# Interface substitutions in a nanobody against a DUF930 domain

Target, a DUF930 domain-containing protein from Stappiaceae: MRSNVDGVGHSRLQFCALEAMEQVGTYTQELRPDRLVPYALKTTVQNGLELYAPAGAVRSQGNWYELAYRCLLNEAGDRVMDFQFVLGPPVPENLWDDHGLAAVH

Starting nanobody, numbered sequentially along the chain: QVQLQESGGGLVQPGGSLRLSCTASESLSSFYKMGWYRQISGKERELVARILVAIGFADYSDSVKGRFTITRDNTKNTVYLQMNSLKRGDTAVYYCNALKTLDGKSIDIWGQGTQVTVSS

A model of the two together, with the target as the first chain:
């Protein structure tokens, strides 16, 4: 049973971001995702149990790539039930600082 | 070579409707984004509507929100723009665009454009 008091460490954004990095890393051998900003270029959108990141970014080996995804959660918001994504082009370096996209640490 | 074929433009009265179609020569799943841009005479080409093909998320310019709807039909390799409540300011050449990511680079593919004229 989901606890409202204990949800601090696991948000819907966190569950979906972890799923996104795992899915990208499984999909391609060329990327080793190590960080994701769901709202990098546009805010996320929540519609019921669906969370959309239409303009996120994923970091691999010091470079950021555009990433969009749809994440369907269970009612408790702690389990990903369905997931789709698409990788986009590299995020231009001149946008990194303004969008909180660190190359390292 | 990817090709985009637009259709559905024409002359319509204010308040009327048109549906634009854009058919790609390959599967829509090969594109990151597809959408519509327009060029109003004397102005720069501007985004109208865009869809993230894999996830079905649509985005619209503020000037068309609530009036235009972008949809896709993967079985026909076609993206549609339903344009309702048309205004004289919607008069433009409408271009279909598809964005493809190849070897870490973005490649834009453009149709030849279709004229939409809203006139009484």
């Amino acid at each position: 049973m989901r606890s409202n008091v204990d949800g601090v460490g696991h948000s819907r954004l966190q569950f979906c971001a972890l799923e996104a990095m795992e899915q990208v890393g499984t999909y391609t051998q060329e990327l080793r995702p190590d960080r994701l900003v769901p709202y990098a270029l546009k805010t996320t959108v929540q519609n019921g149990l669906e969370l959309y990141a239409p303009a996120g970014a994923v970091r691999s080996q010091g470079n950021w790539y555009e990433l969009a995804y749809r994440c369907l959660l269970n009612e408790a918001g702690d389990r990903v039930m369905d997931f789709q994504f698409v990788l986009g082009p590299p995020v231009p370096e001149n946008l990194w600082d303004d969008h909180g996209l660190a190359a390292v640490h | 070579q990817v090709q985009l074929q637009e259709s559905g433009g024409g002359l319509v009265q204010p308040g009327g409707s048109l549906r634009l179609s854009c058919t790609a020569s390959e599967s829509l799943s090969s594109f990151y984004k597809m959408g519509w841009y327009r060029q109003i005479s004397g102005k720069e080409r501007e985004l109208v509507a865009r869809i993230l093909v894999a996830i079905g998320f649509a985005d619209y310019s503020d000037s068309v929100k609530g009036r235009f709807t972008i949809t896709r039909d993967n079985t026909k390799n076609t993206v549609y723009l339903q344009m309702n409540s048309l205004k004289r300011g919607d008069t433009a050449v409408y271009y279909c665009n598809a964005l493809k990511t190849l070897d870490g680079k973005s490649i834009d593919i453009w149709g030849q454009g279709t004229q939409v004229t809203v006139s009484s």

All structures and outcomes described here are computational predictions, with no experimental measurement behind them.

## CDR2 and its partners in CDR3

The binder substitution p.Ile55Pro ranks far worse than the starting design, which serves as the initial reference. In CDR2, Ile55 lies across the target strand residues Ala68, Tyr69, Arg70 and Gln84, whereas the proline variant cannot be placed on the target with confidence. Proline has less reach and restricts the backbone, so it may both remove nonpolar contact and distort the loop.

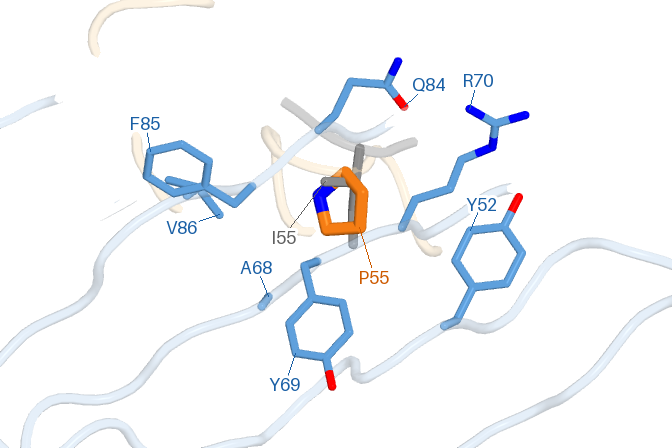
Binder p.Ile55Pro is laid onto the reference pose, with the old side chain in gray, the new one in orange and target residues, including Ala68, Tyr69, Arg70 and Gln84, in blue. The close-ups each come from a single predicted structure, whose polar contacts are dashed; the text counts only contacts that most of the models share.

With p.Leu52Gln + p.Ser106Pro, computed binding goes down sharply. In the reference, CDR2 Leu52 rests against target Pro54 and Ala68, and CDR3 Ser106 against target Pro89; the variant has no reliable binding mode. A polar amide may suit the nonpolar patch poorly, or proline may bend CDR3, but the two effects cannot be separated.

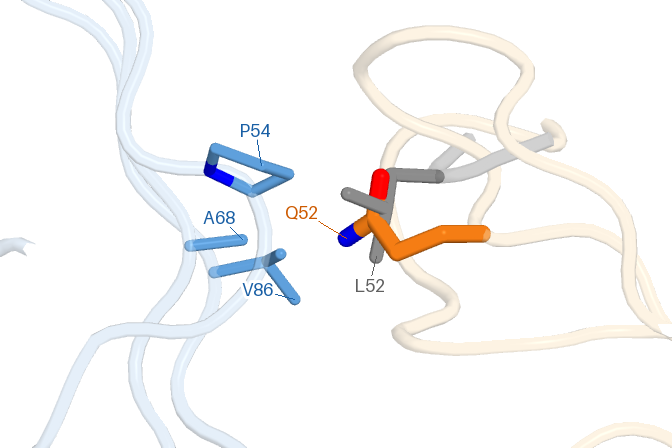
Binder p.Leu52Gln is shown with target Pro54, Ala68 and Val86.

The variant p.Ala54Lys + p.Thr101Val ranks better and becomes the reference. In CDR2, Lys54 meets target Val86 as alanine did. In CDR3, Val101 keeps threonine's contact with target Gly88 and adds Pro89, while binder Ile55 loses contact with target Arg70. Exchanging a hydroxyl for a methyl group plausibly suits the glycine and proline surface, although neither substitution can be credited alone.

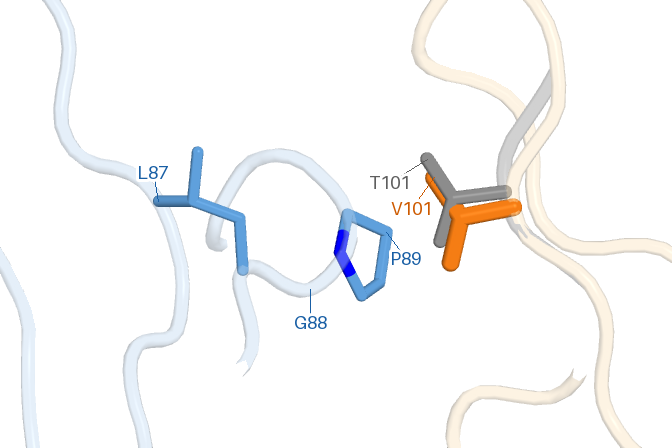
Binder p.Thr101Val is shown with target Leu87, Gly88 and Pro89.

Computed binding is essentially unchanged by p.Arg50Leu, so the reference keeps arginine. CDR2 Arg50 places a positive charge near target Lys42, and leucine removes that charge while only grazing the lysine. Binder Leu52 also loses its contact with target Ala68. Either the repulsion is minor or its relief is offset by the lost packing.

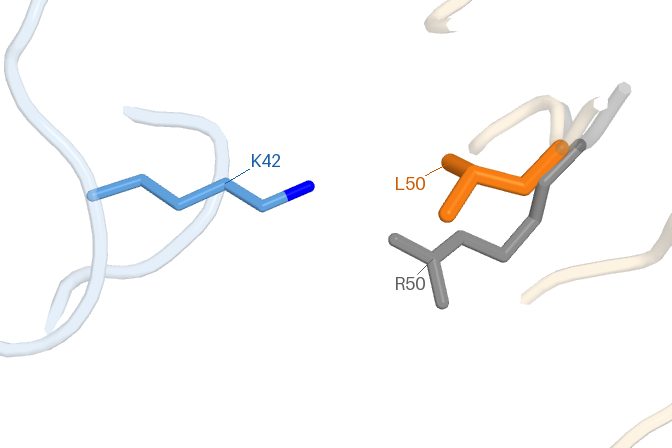
Binder p.Arg50Leu is shown beside target Lys42.

## Around target Ala68 and the Val86 to Pro89 strand

The substitution p.Tyr32His is predicted to weaken binding greatly. CDR1 Tyr32 forms a hydrogen bond with target Glu66 and lies along target Val86, Leu87, Gly88 and Pro89. With histidine, no convincing complex emerges. Its smaller, more polar ring probably cannot cover the strand and reach the glutamate at the same time.

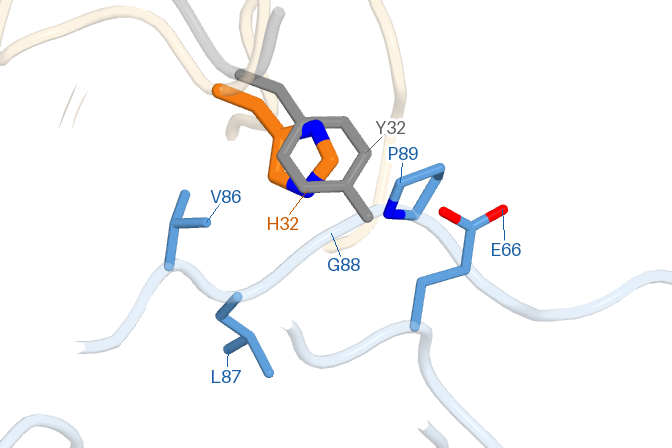
Binder p.Tyr32His is shown with target Glu66 and Val86 through Pro89.

Together, p.Leu52Phe + p.Val101Ile rank far worse than the reference. Binder Phe52 retains leucine's contact with target Ala68 but loses target Pro54, while binder Ile101 covers target Gly88 and Pro89 as valine does. The lost contact suggests that a rigid aromatic ring fits position 52 poorly. A cost from the extra bulk at position 101 cannot be excluded, however.

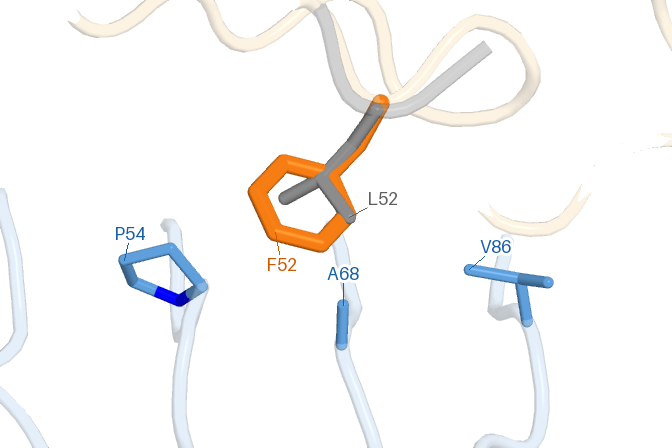
Binder p.Leu52Phe is shown with target Pro54, Ala68 and Val86.

The variant p.Ser106Val ranks level with the reference and is not carried forward. Binder Ser106 only brushes target Pro89 in the current reference, whereas valine sits against the ring, and binder Ile55 regains target Arg70. These added contacts bring no evident benefit, so the contact pattern alone does not explain the result.

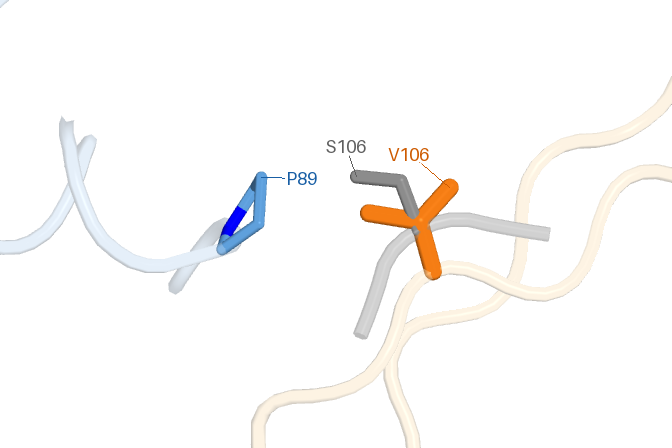
Binder p.Ser106Val is shown beside target Pro89.

## The target's loops

Introducing p.Asp59Pro is expected to reduce affinity severely. CDR2 Asp59 forms a salt bridge with Lys42 in a target loop, and the variant's position on the target is uncertain. Proline removes both the negative charge and a backbone hydrogen-bond donor, so the loss could reflect the missing ion pair, a disturbed backbone or both.

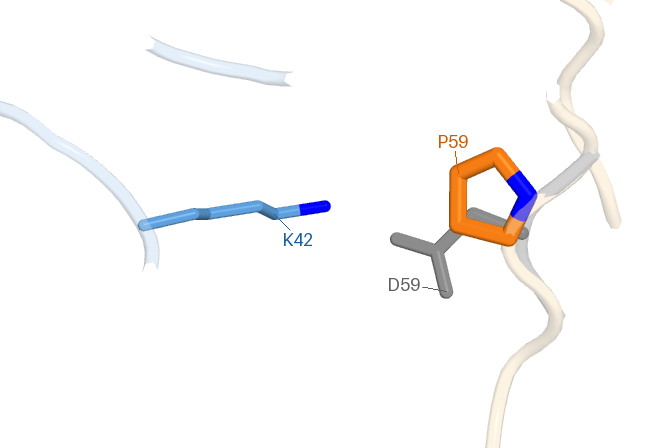
Binder p.Asp59Pro is laid onto the reference pose beside target Lys42.

With p.Gly104Phe, computed binding goes up, and this variant becomes the reference. CDR3 Gly104 makes only glancing contact with target Pro89 and Pro90. Phenylalanine reaches the target loop residues Glu30, Leu31 and Pro90 as well as the strand residue Tyr65, and binder Ile55 recovers its contact with target Arg70. The ring probably helps by covering a largely nonpolar patch that glycine, lacking a side chain, leaves open.

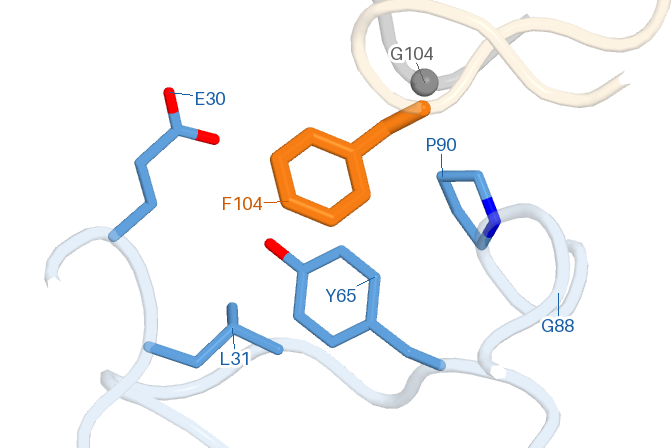
Binder p.Gly104Phe is shown with target Glu30, Leu31, Tyr65, Gly88 and Pro90.

## The face formed by the target's strands

The variant p.Ile55Arg ranks far worse. In the reference, binder Ile55 contacts target Ala68, Tyr69, Arg70, Gln84 and Phe85, but arginine yields no dependable arrangement of the two proteins. A long, positive side chain would be costly to bury, especially near target Arg70. Taken with the proline result, this suggests that the site prefers a medium-sized aliphatic residue.

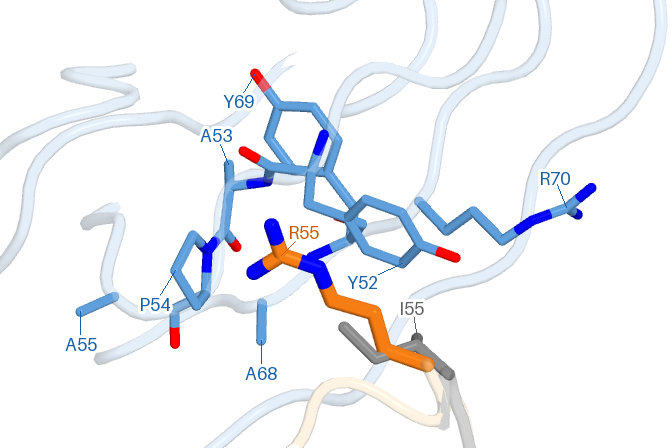
Binder p.Ile55Arg is laid onto the reference pose among target residues including Tyr52, Pro54, Ala68, Tyr69 and Arg70.

Computed binding goes down steeply with p.Tyr32Lys. Binder Tyr32 links target Glu66 to the Val86 to Pro89 stretch, and the lysine variant cannot be positioned reliably. Lysine could in principle pair with the glutamate, but it offers no flat ring to the strand. As histidine also fares poorly, the site appears to favor tyrosine's combination of a broad ring and a terminal hydroxyl.

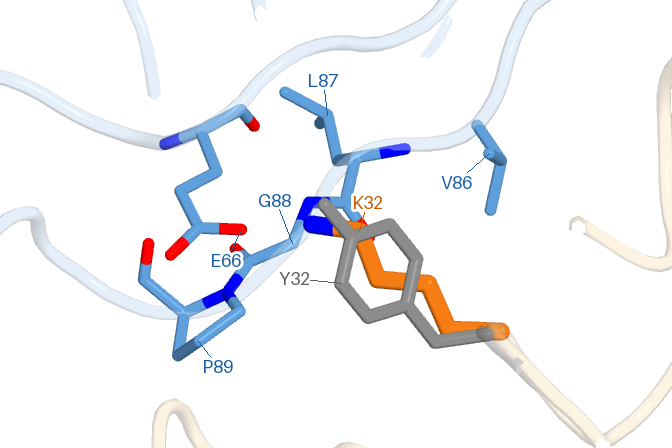
Binder p.Tyr32Lys is laid onto the reference pose with target Glu66 and Val86 through Pro89.

For p.Val101Gln, a large reduction in affinity is expected. Binder Val101 sits against target Gly88 and Pro89, whereas glutamine leaves the binding mode unresolved. Threonine is accommodated here in the starting design, so polarity alone is an unlikely explanation. Glutamine's greater length and lack of branching near the backbone may matter as well.

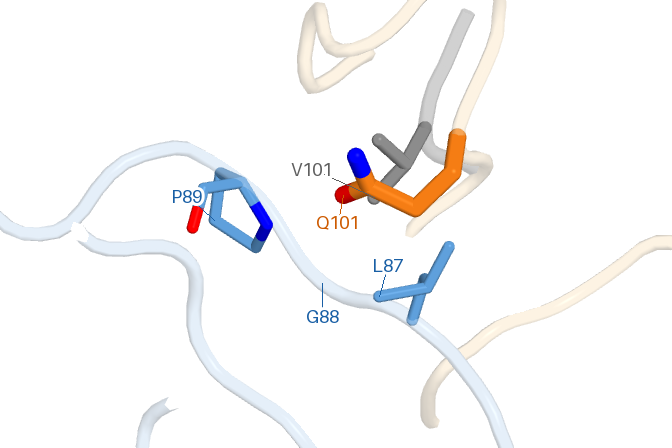
Binder p.Val101Gln is shown with target Leu87, Gly88 and Pro89.

The substitution p.Phe57Ile is predicted to weaken binding drastically. CDR2 Phe57 spans target Val45, Tyr52 and Pro54, and no well-defined complex is obtained with isoleucine. Both side chains are hydrophobic, which suggests that this patch depends on the breadth and flatness of an aromatic ring.

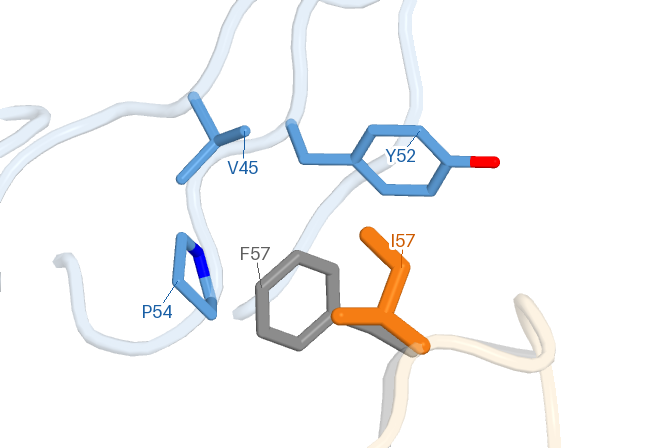
Binder p.Phe57Ile is laid onto the reference pose with target Val45, Tyr52 and Pro54.

The substitution p.Leu52Ile is predicted to strengthen binding and enters the reference. Binder Ile52 touches target Pro54 and Ala68 just as leucine does, while binder Tyr32 loses contact with target Leu87. These contacts do not account for the gain. Branching closer to the backbone may refine the fit or steady CDR2, and a preference for an aliphatic residue of this size is consistent with the glutamine and phenylalanine variants.

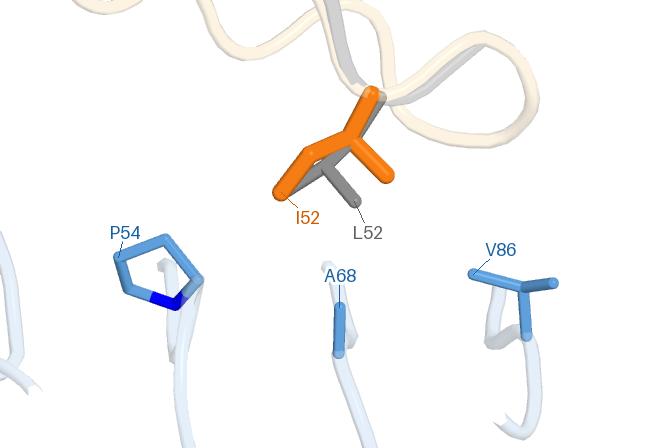
Binder p.Leu52Ile is shown with target Pro54, Ala68 and Val86.

## The periphery of the interface

With p.Asp103Asn, the ranking stays about the same, and the reference retains aspartate. Neither side chain at this CDR3 position makes a persistent contact with the target. That is probably why removing the charge, with little change in shape, has so little effect.

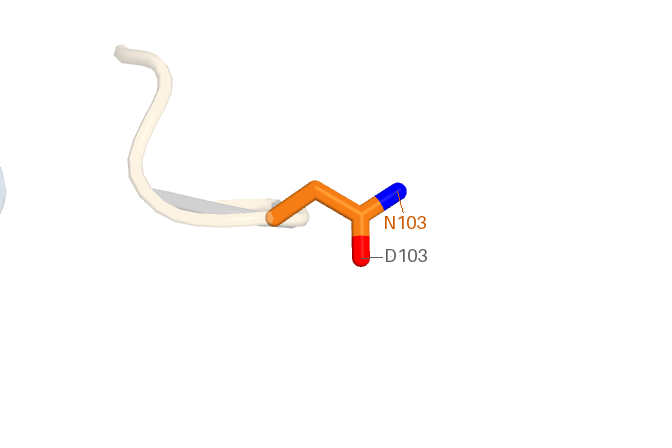
Binder p.Asp103Asn is shown with no target residue close enough to be drawn.

The pair p.Leu28Ile + p.Leu99Glu is expected to enhance affinity and is carried forward. CDR1 position 28 has no lasting contact with the target before or after the change. CDR3 Leu99 likewise has none, and Glu99 only skims target Pro89. The contacts offer little explanation; an indirect effect on loop shape or surface charge is possible, and the gain cannot be assigned to either substitution.

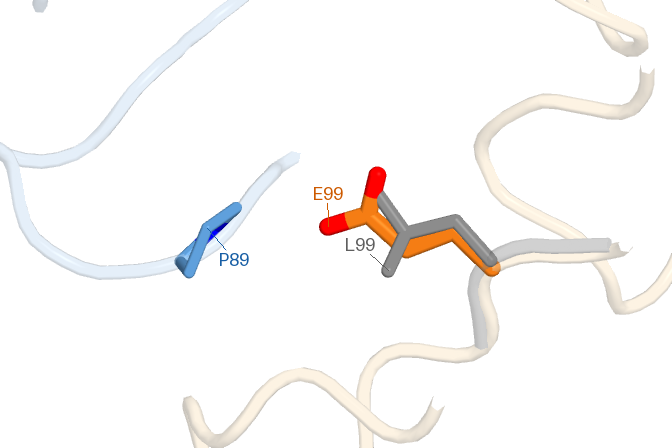
Binder p.Leu99Glu is shown beside target Pro89.

## The interface as a whole

The best design carries p.Leu28Ile + p.Leu52Ile + p.Ala54Lys + p.Leu99Glu + p.Thr101Val + p.Gly104Phe. It ranks far better than the starting nanobody, and its interface is predicted with confidence.

Final sequence: QVQLQESGGGLVQPGGSLRLSCTASESISSFYKMGWYRQISGKERELVARIIVKIGFADYSDSVKGRFTITRDNTKNTVYLQMNSLKRGDTAVYYCNAEKVLDFKSIDIWGQGTQVTVSS

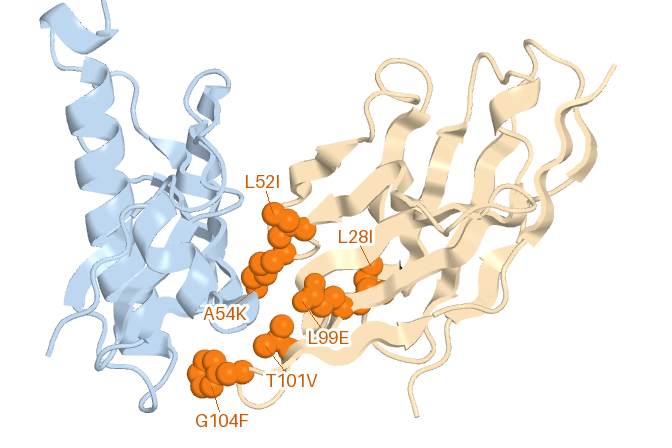
The whole final complex is shown with the target in pale blue, the binder in pale orange and the side chains that differ from the start as orange spheres.

The predictions favor a binder that covers the target's strands with closely fitting, mostly nonpolar side chains. Aromatic residues are preferred at three binder positions: tyrosine at 32, which lies over target Val86, Gly88 and Pro89 and hydrogen-bonds to Glu66; phenylalanine at 57, against target Val45, Tyr52 and Pro54; and phenylalanine at 104, which extends the interface to target Leu31, Tyr65 and Pro90.

Branched aliphatic residues suit the other main packing sites, with isoleucine at binder positions 52 and 55 around target Ala68, and a compact residue such as valine at 101 against target Gly88 and Pro89. Binder Asp59 supplies a charge partner for target Lys42. Binder Lys54 is accommodated beside target Val86, although its own contribution, like those of binder Ile28 and Glu99, is unresolved.

The predictions disfavor proline at binder positions 55 and 59, long polar or charged side chains at 55 and 101, histidine or lysine at 32, and isoleucine at 57. Glutamine or phenylalanine at 52, isoleucine at 101 and proline at 106 are also suspect, though each appears only in a paired substitution. Leucine at 50, asparagine at 103 and valine at 106 make little difference. Overall, computed binding appears to depend more on matching side-chain shape to each patch than on adding hydrophobicity alone.